Target, a TetR family transcriptional regulator: MKALIDEQLNEALQRVRSPEHGSTARDLVDTVAEGTPEAIMAWLRRTSDNWPAIRPIIRIGRDASVVDPDLPDLVERWLEEAISDIEDGLTAAGRLAPHQRHFRGVLAMSQLDYVAQHWDHADWKLDREQMLEELGASWVRLLT

Starting nanobody, numbered sequentially along the chain: EVQLVESGGGLVQAGGSLRLSCVASGINIKDSLLAWYRQPPGNERDWVATIALDIIAYADSVKGRFTVSRDNAKNTLYLQMNSLEPEDTATYYCWDFRYNIWGQGTLVTVSS

Backbone model:
């Protein structure tokens, strides 16, 4: 069973690595289902390239003084969707007890959210790759 | 099932204009966080602009020259590029946050 699951996961990852992702767009689900340090780190590196694009929108959505009333709900929905993707990946892999899965997603996403929002101006005495390695190690512990 | 397709690229003189399109299928762009990126020849991809709901953010290098809009009925994202410069030469991509999906890109070449 484990060898067949690993083979299916490797085939799914090859499809995600294609320049066109159109039909296989559950990248976080697949990453968590594979659950290797290498898959998690690759996902975090790809995602971190996009933090500059996302951060302004998330900050506006969390600023109570200037917030469109609909934007806070949308931002919260995106976070809940990512948590659900993590839970789905853990479920597909049969990893962790069912009652743990959702909250492990909550913990993983809370770490990523805080880091992504503050990384551009905080002095954490780490460079970007070192910071991603620490976040990745934490995710490996939470999700494997 | 989720797919993004860019079009509208081409060759244009400096100072000219182009409008790029990104047609989405498998998602509803009204509720999506979508972005435009560009990759100059031989360089890394650069963020250009992001839209979510009524909020749009632009990179400093394109503010005042580029405008993002969308047509929800056509499920299409647009990038209007004005006052183009040779430095704007790149392959332009649209990107969806939820699924982490990229289109194949459309090439814009700005000649001096």

All structures and outcomes here are model predictions, and none has been measured experimentally.

When the binder's Leu53 to Met is modeled, the stability of the complex is essentially unaffected. Leu53, in CDR2, has no consistent partner, whereas methionine reaches target Leu74 as the binder repositions. This hydrophobic contact brings no clear gain, so the starting design remains the running best.

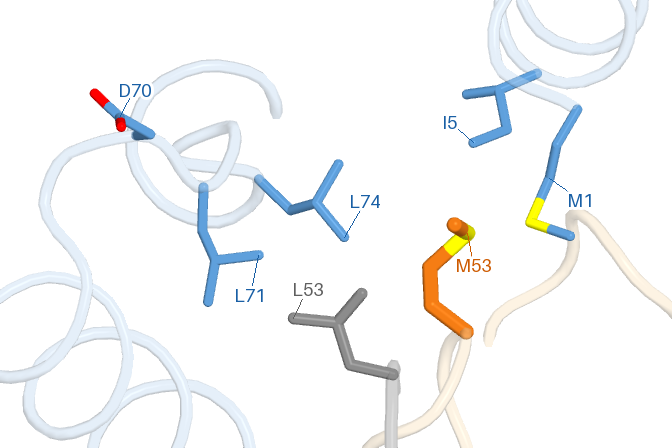
Leu53 to Met near target Leu71 and Leu74, with the old side chain gray, the new one orange and target residues blue. Throughout, dashed lines are the polar contacts of just the one model drawn; the discussion ignores those that don't recur across predictions.

Consider Ala57 to Asp in CDR2, which sharply worsens predicted binding. Alanine rests against target Pro56, and with aspartate the binder cannot be placed reliably. A charged group probably pays too much for shedding water beside the nonpolar proline ring. Ala57 stays.

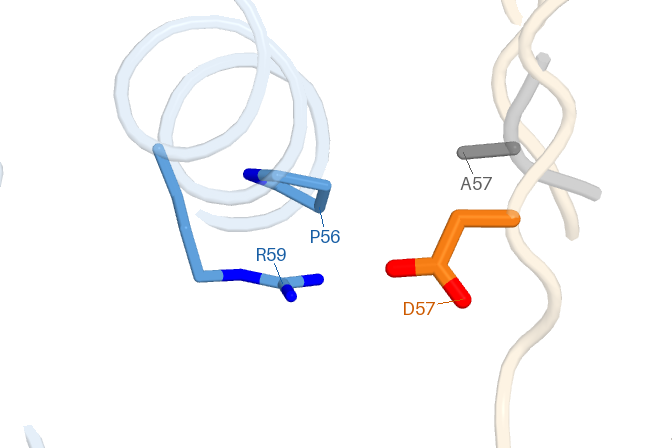
Ala57 to Asp, with target Pro56 and Arg59.

Introduced together into CDR3, Tyr99 to Ile and Asn100 to Ile give a predicted affinity that is severely compromised. Tyr99 has no lasting target contact, and Asn100 only grazes target His21 and Asn50, yet the mutant has no dependable binding mode. Those sparse contacts do not explain the loss, and the pair is dropped.

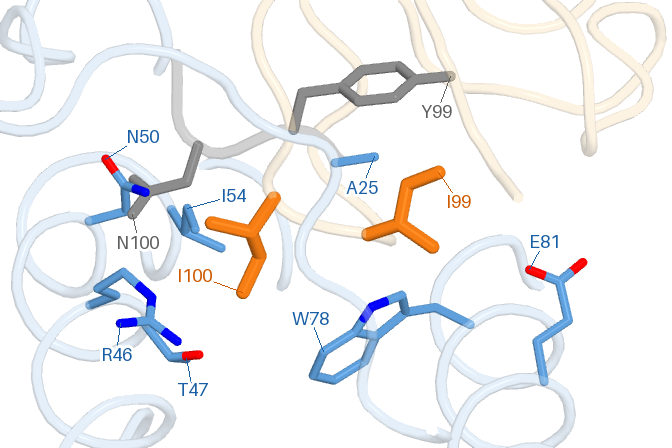
Tyr99 to Ile and Asn100 to Ile, with target Arg46, Asn50 and Trp78 among the residues drawn.

Relative to the running best, Trp95 to Ser with Ile101 to Ser seems to strongly disfavor complex formation in the model. In CDR3, Trp95 lies against target Asn50 and Ile54, while Ile101 meets target His21. The mutant's placement is uncertain. Two small polar side chains likely cannot cover the same surface, and neither is kept.

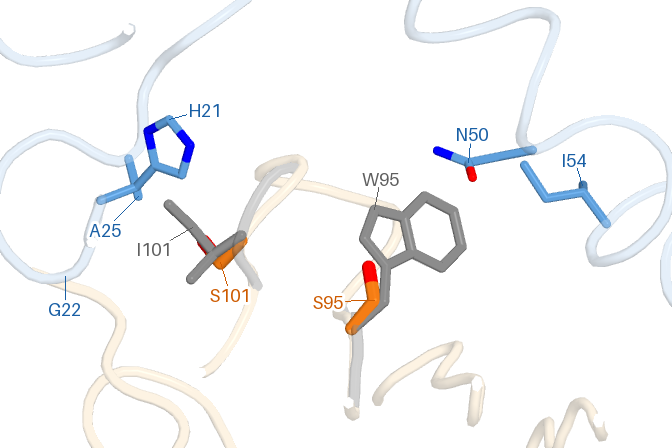
Trp95 to Ser and Ile101 to Ser, overlaid on the earlier pose beside target His21, Asn50 and Ile54.

Here Thr50 to Gln with Ala52 to Leu, both in CDR2, lowers predicted binding. Thr50 hydrogen-bonds to the backbone of target Ala53 and touches both that residue and target Ile57, which Ala52 just brushes. No clear arrangement emerges for the mutant. The longer glutamine may spoil a short-range hydrogen bond, though leucine could also contribute. Both are set aside.

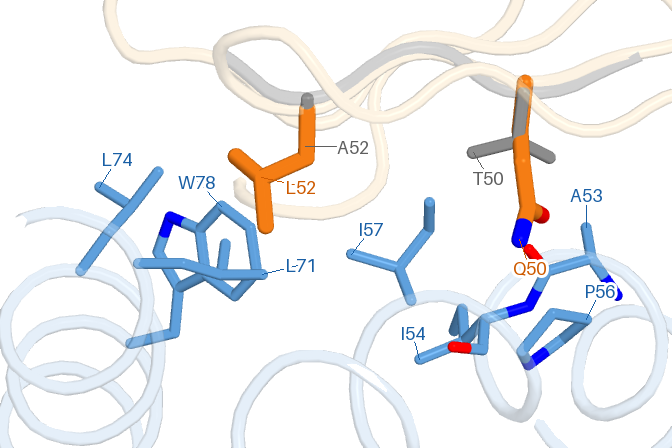
Thr50 to Gln and Ala52 to Leu, overlaid on the earlier pose near target Ala53 and Ile57.

When Leu33 to Trp is modeled, the complex is destabilized. Leu33, in CDR1, sits at the edge of contact with target Ile57 and Trp78. Tryptophan might fill that gap, but it leaves the docking unresolved, suggesting that the rigid indole needs more room than is available. Leu33 stays.

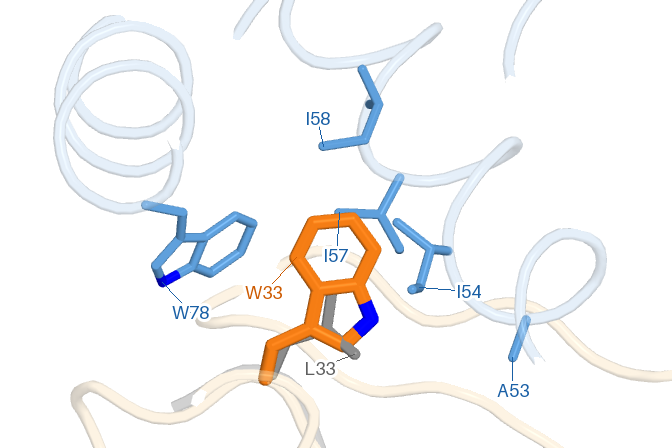
Leu33 to Trp, overlaid on the earlier pose near target Ile54, Ile57 and Trp78.

Consider Ile55 to Thr with Phe97 to Ile, a pair that worsens predicted binding. Ile55 in CDR2 nestles against target Ile57 and Ile60, and Phe97 in CDR3 against target Ile54. The mutant cannot be positioned with confidence. Threonine plausibly suits this greasy patch poorly, but the two effects cannot be separated. The starting design is still the running best.

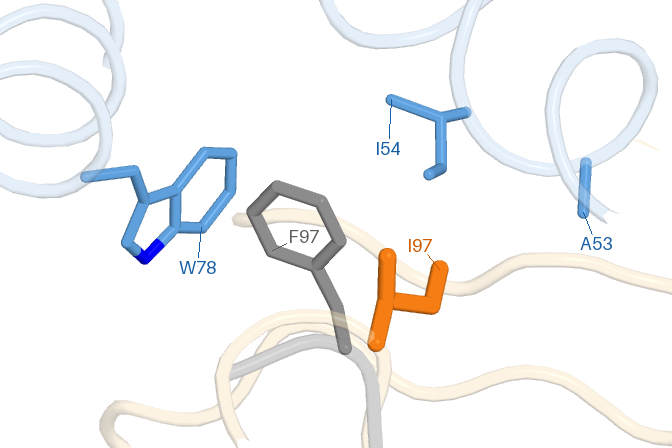
Phe97 to Ile, overlaid on the earlier pose with target Ala53, Ile54 and Trp78.

Introduced alone, Phe97 to Asn gives a predicted affinity that is greatly improved. Where phenylalanine presses on target Ile54, asparagine only skims target Ile54 and Trp78, and the binder settles differently. Its Asp31 gains a salt bridge to target Arg77, Val2 a backbone-to-backbone hydrogen bond with target Ser23, and Glu1 a contact with target Thr24, while Thr50 loses its nonpolar contact with target Ala53. Removing the bulky ring may allow a better overall fit. This mutant becomes the running best.

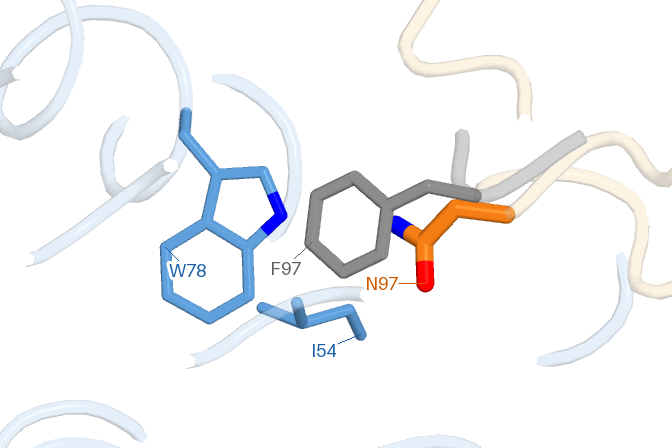
Phe97 to Asn, with target Ile54 and Trp78.

Relative to the running best, Leu33 to Asp with Ala52 to Arg seems to heavily disfavor the modeled complex. Leu33 lightly touches target Ile54, Ile57 and Trp78, and Ala52 now sits against target Ile57 and Leu74. The mutant finds no convincing placement, probably because it puts charges against a largely hydrophobic surface. It is discarded.

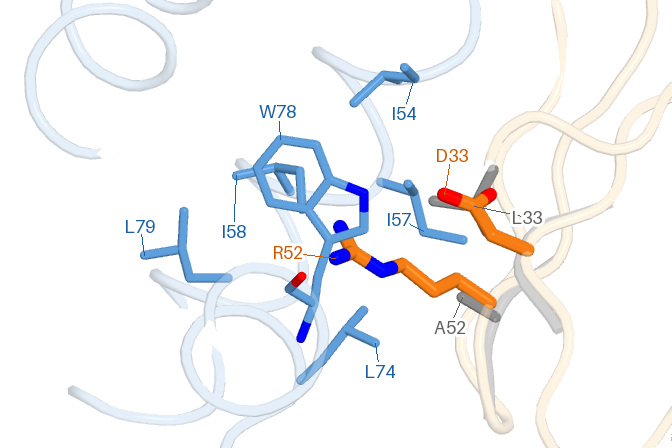
Leu33 to Asp and Ala52 to Arg, overlaid on the earlier pose near target Ile54, Ile57, Leu74 and Trp78.

Here Ala52 to Tyr with Ile55 to Leu raises predicted binding. Alanine touches target Ile57 and Leu74, whereas tyrosine spans target Leu74 and Trp78 and hydrogen-bonds to the latter's backbone. Leu55 keeps isoleucine's partners, target Ile57, Ile60 and Leu74. Elsewhere, the binder's Leu33 closes onto target Trp78 and its Arg98 leaves target Glu81. The new contacts point toward tyrosine, although neither mutation is tested alone. Both enter the running best.

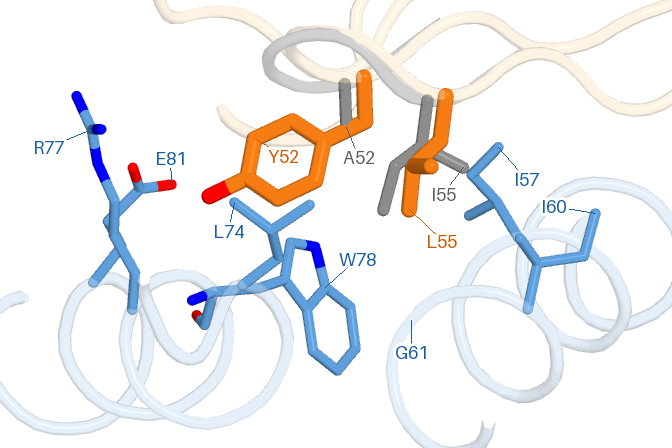
Ala52 to Tyr and Ile55 to Leu, with target Ile57, Ile60, Leu74 and Trp78.

When Tyr52 to Glu and Trp95 to Asn are modeled together, the complex is greatly destabilized. The mutations remove the aromatic rings that cover target Leu74 and Trp78 at one site and target Asn50 and Ile54 at the other, and no trustworthy binding mode remains. Smaller, more polar groups are likely poor substitutes, so both rings stay.

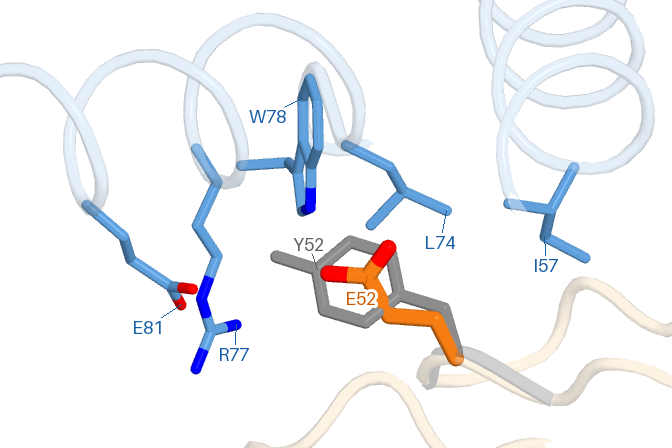
Tyr52 to Glu, overlaid on the earlier pose near target Leu74, Trp78 and Glu81.

Consider Tyr52 to Val with Asn97 to Met, which makes predicted binding much worse. The binder moves, and both positions lose their hydrogen bonds to target Trp78. Val52 instead meets target Ala12 and Ile57, and Met97 meets target Arg15, Val16 and Ile54. The polar links from the binder's Val2, Asp31 and Tyr37 to target Ser23, Arg77 and Asn50, respectively, also disappear. The new nonpolar contacts apparently cannot compensate, and the pair is rejected.

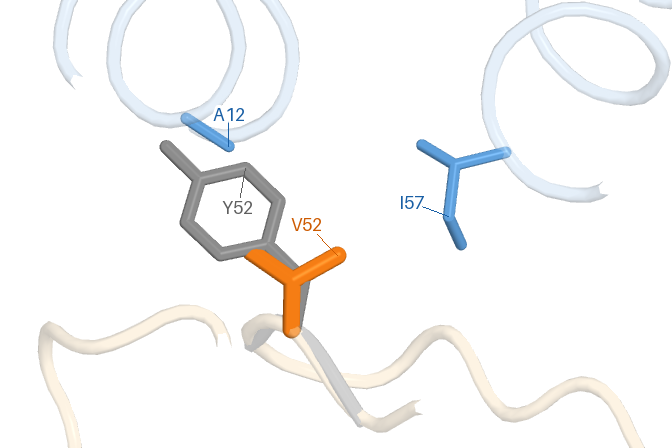
Tyr52 to Val beside target Ala12 and Ile57, with the old binder overlaid on the new pose.

Introduced into the binder, Tyr52 to Leu with Asn100 to Ser gives a predicted affinity that is compromised. Serine preserves asparagine's contact and hydrogen bond with target Asp27. Leucine still touches target Trp78 but loses the backbone hydrogen bond and target Leu74, while the binder's Asp31 and Leu53 both disengage from target Arg77. This suggests that position 52 needs more than hydrophobicity, though serine is not ruled out as a cause. The running best is unchanged.

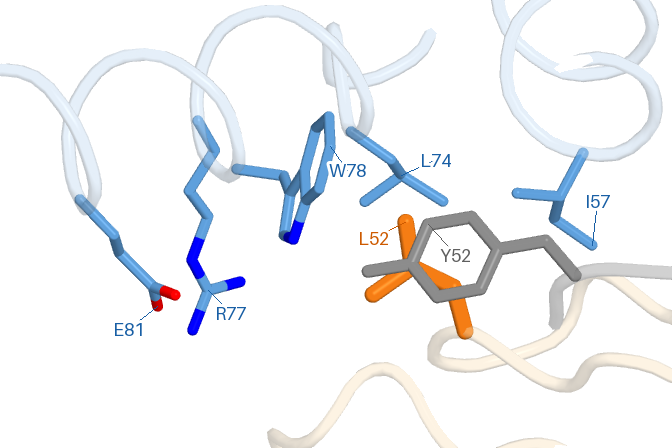
Tyr52 to Leu, with target Leu74, Arg77 and Trp78.

Relative to the running best, Tyr52 to Pro seems to strongly disfavor complex formation, and the model cannot settle on a placement. Proline has neither the reach to span target Leu74 and Trp78 nor a hydroxyl for hydrogen bonding, and it may also distort the CDR2 backbone. Tyr52 is retained.

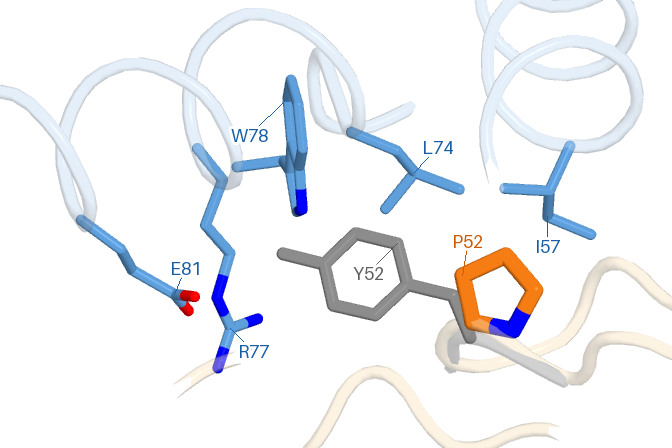
Tyr52 to Pro, overlaid on the earlier pose near target Leu74 and Trp78.

Here Trp95 to Leu lowers predicted binding steeply. Leucine keeps target Asn50 but loses target Ile54, and the binder slips. Its Tyr37 trades a hydrogen bond with target Asn50 for one with the backbone of target Asp49, and Tyr52 loses its hydrogen bond to target Trp78. New contacts from Thr50 to target Ala53 and from Tyr52 to target Ile57 do not offset the loss. The broad indole probably helps seat the whole interface, so Trp95 stays.

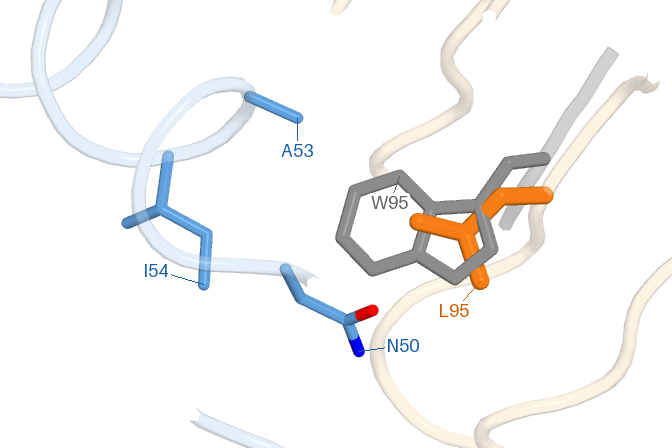
Trp95 to Leu, with target Asn50, Ala53 and Ile54.

When Leu53 to Phe and Asn97 to Ala are modeled together, the complex is stabilized. Phenylalanine keeps leucine's partners, target Leu74 and Arg77, while alanine replaces a hydrogen bond to target Trp78 with a nonpolar contact. As the binder readjusts, its Tyr52 gains target Ile57, Val2 and Ile101 part from target Ser23, and Trp47 leaves target Pro52. The broader ring, the smaller side chain or both may improve the fit. Both mutations are carried forward.

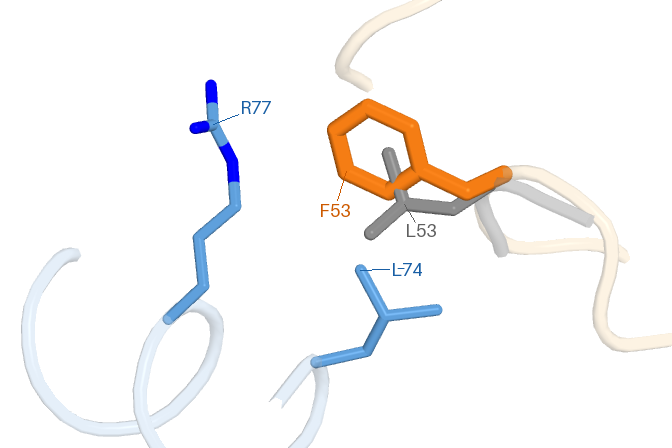
Leu53 to Phe beside target Leu74 and Arg77, with the old binder overlaid on the new pose.

This last mutant is the best overall, with a confidently modeled interface and far better predicted binding than the starting design. It carries Tyr52, Phe53, Leu55 and Ala97.

Final sequence: EVQLVESGGGLVQAGGSLRLSCVASGINIKDSLLAWYRQPPGNERDWVATIYFDLIAYADSVKGRFTVSRDNAKNTLYLQMNSLEPEDTATYYCWDARYNIWGQGTLVTVSS

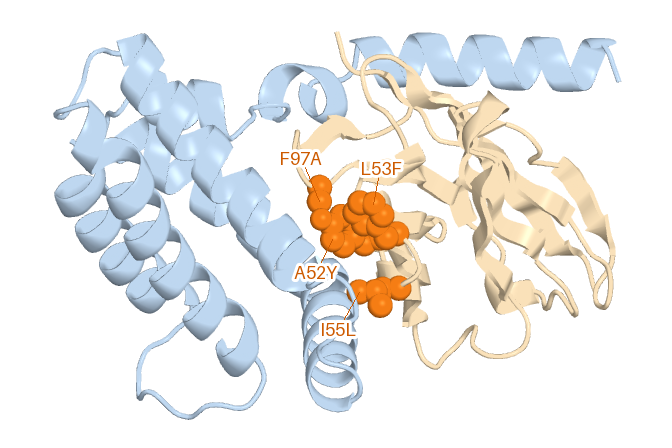
The final complex, with the target pale blue, the binder pale orange and side chains that differ from the start as orange spheres.

The predictions favor a binder that covers the target's helical hydrophobic patch of Ile54, Ile57, Leu74 and Trp78. On the binder, position 52 does best as tyrosine, combining a broad ring with hydrogen bonds to target Glu81 and the backbone of target Trp78. Position 95 favors tryptophan over target Asn50 and Ile54. Hydrophobic Leu33, Phe53 and Leu55 extend the cover, while small side chains suit position 97 beside target Trp78 and position 57 beside target Pro56.

Polar contacts complete the modeled interface. The binder's Asp31 and Arg98 form salt bridges with target Arg77 and Asp85, respectively, and Thr50 hydrogen-bonds to the backbone of target Ala53. From the framework, Tyr37 hydrogen-bonds to target Asn50, and Trp47 leans on target Ala53 and Pro56.

The predictions argue against charge at binder position 57, extra bulk at 33, a large side chain at 97, and giving up the rings of Tyr52 or Trp95. On the weaker evidence of paired mutations, they also discourage charge at 33 or 52, a polar group at 55, and isoleucines at 99 and 100.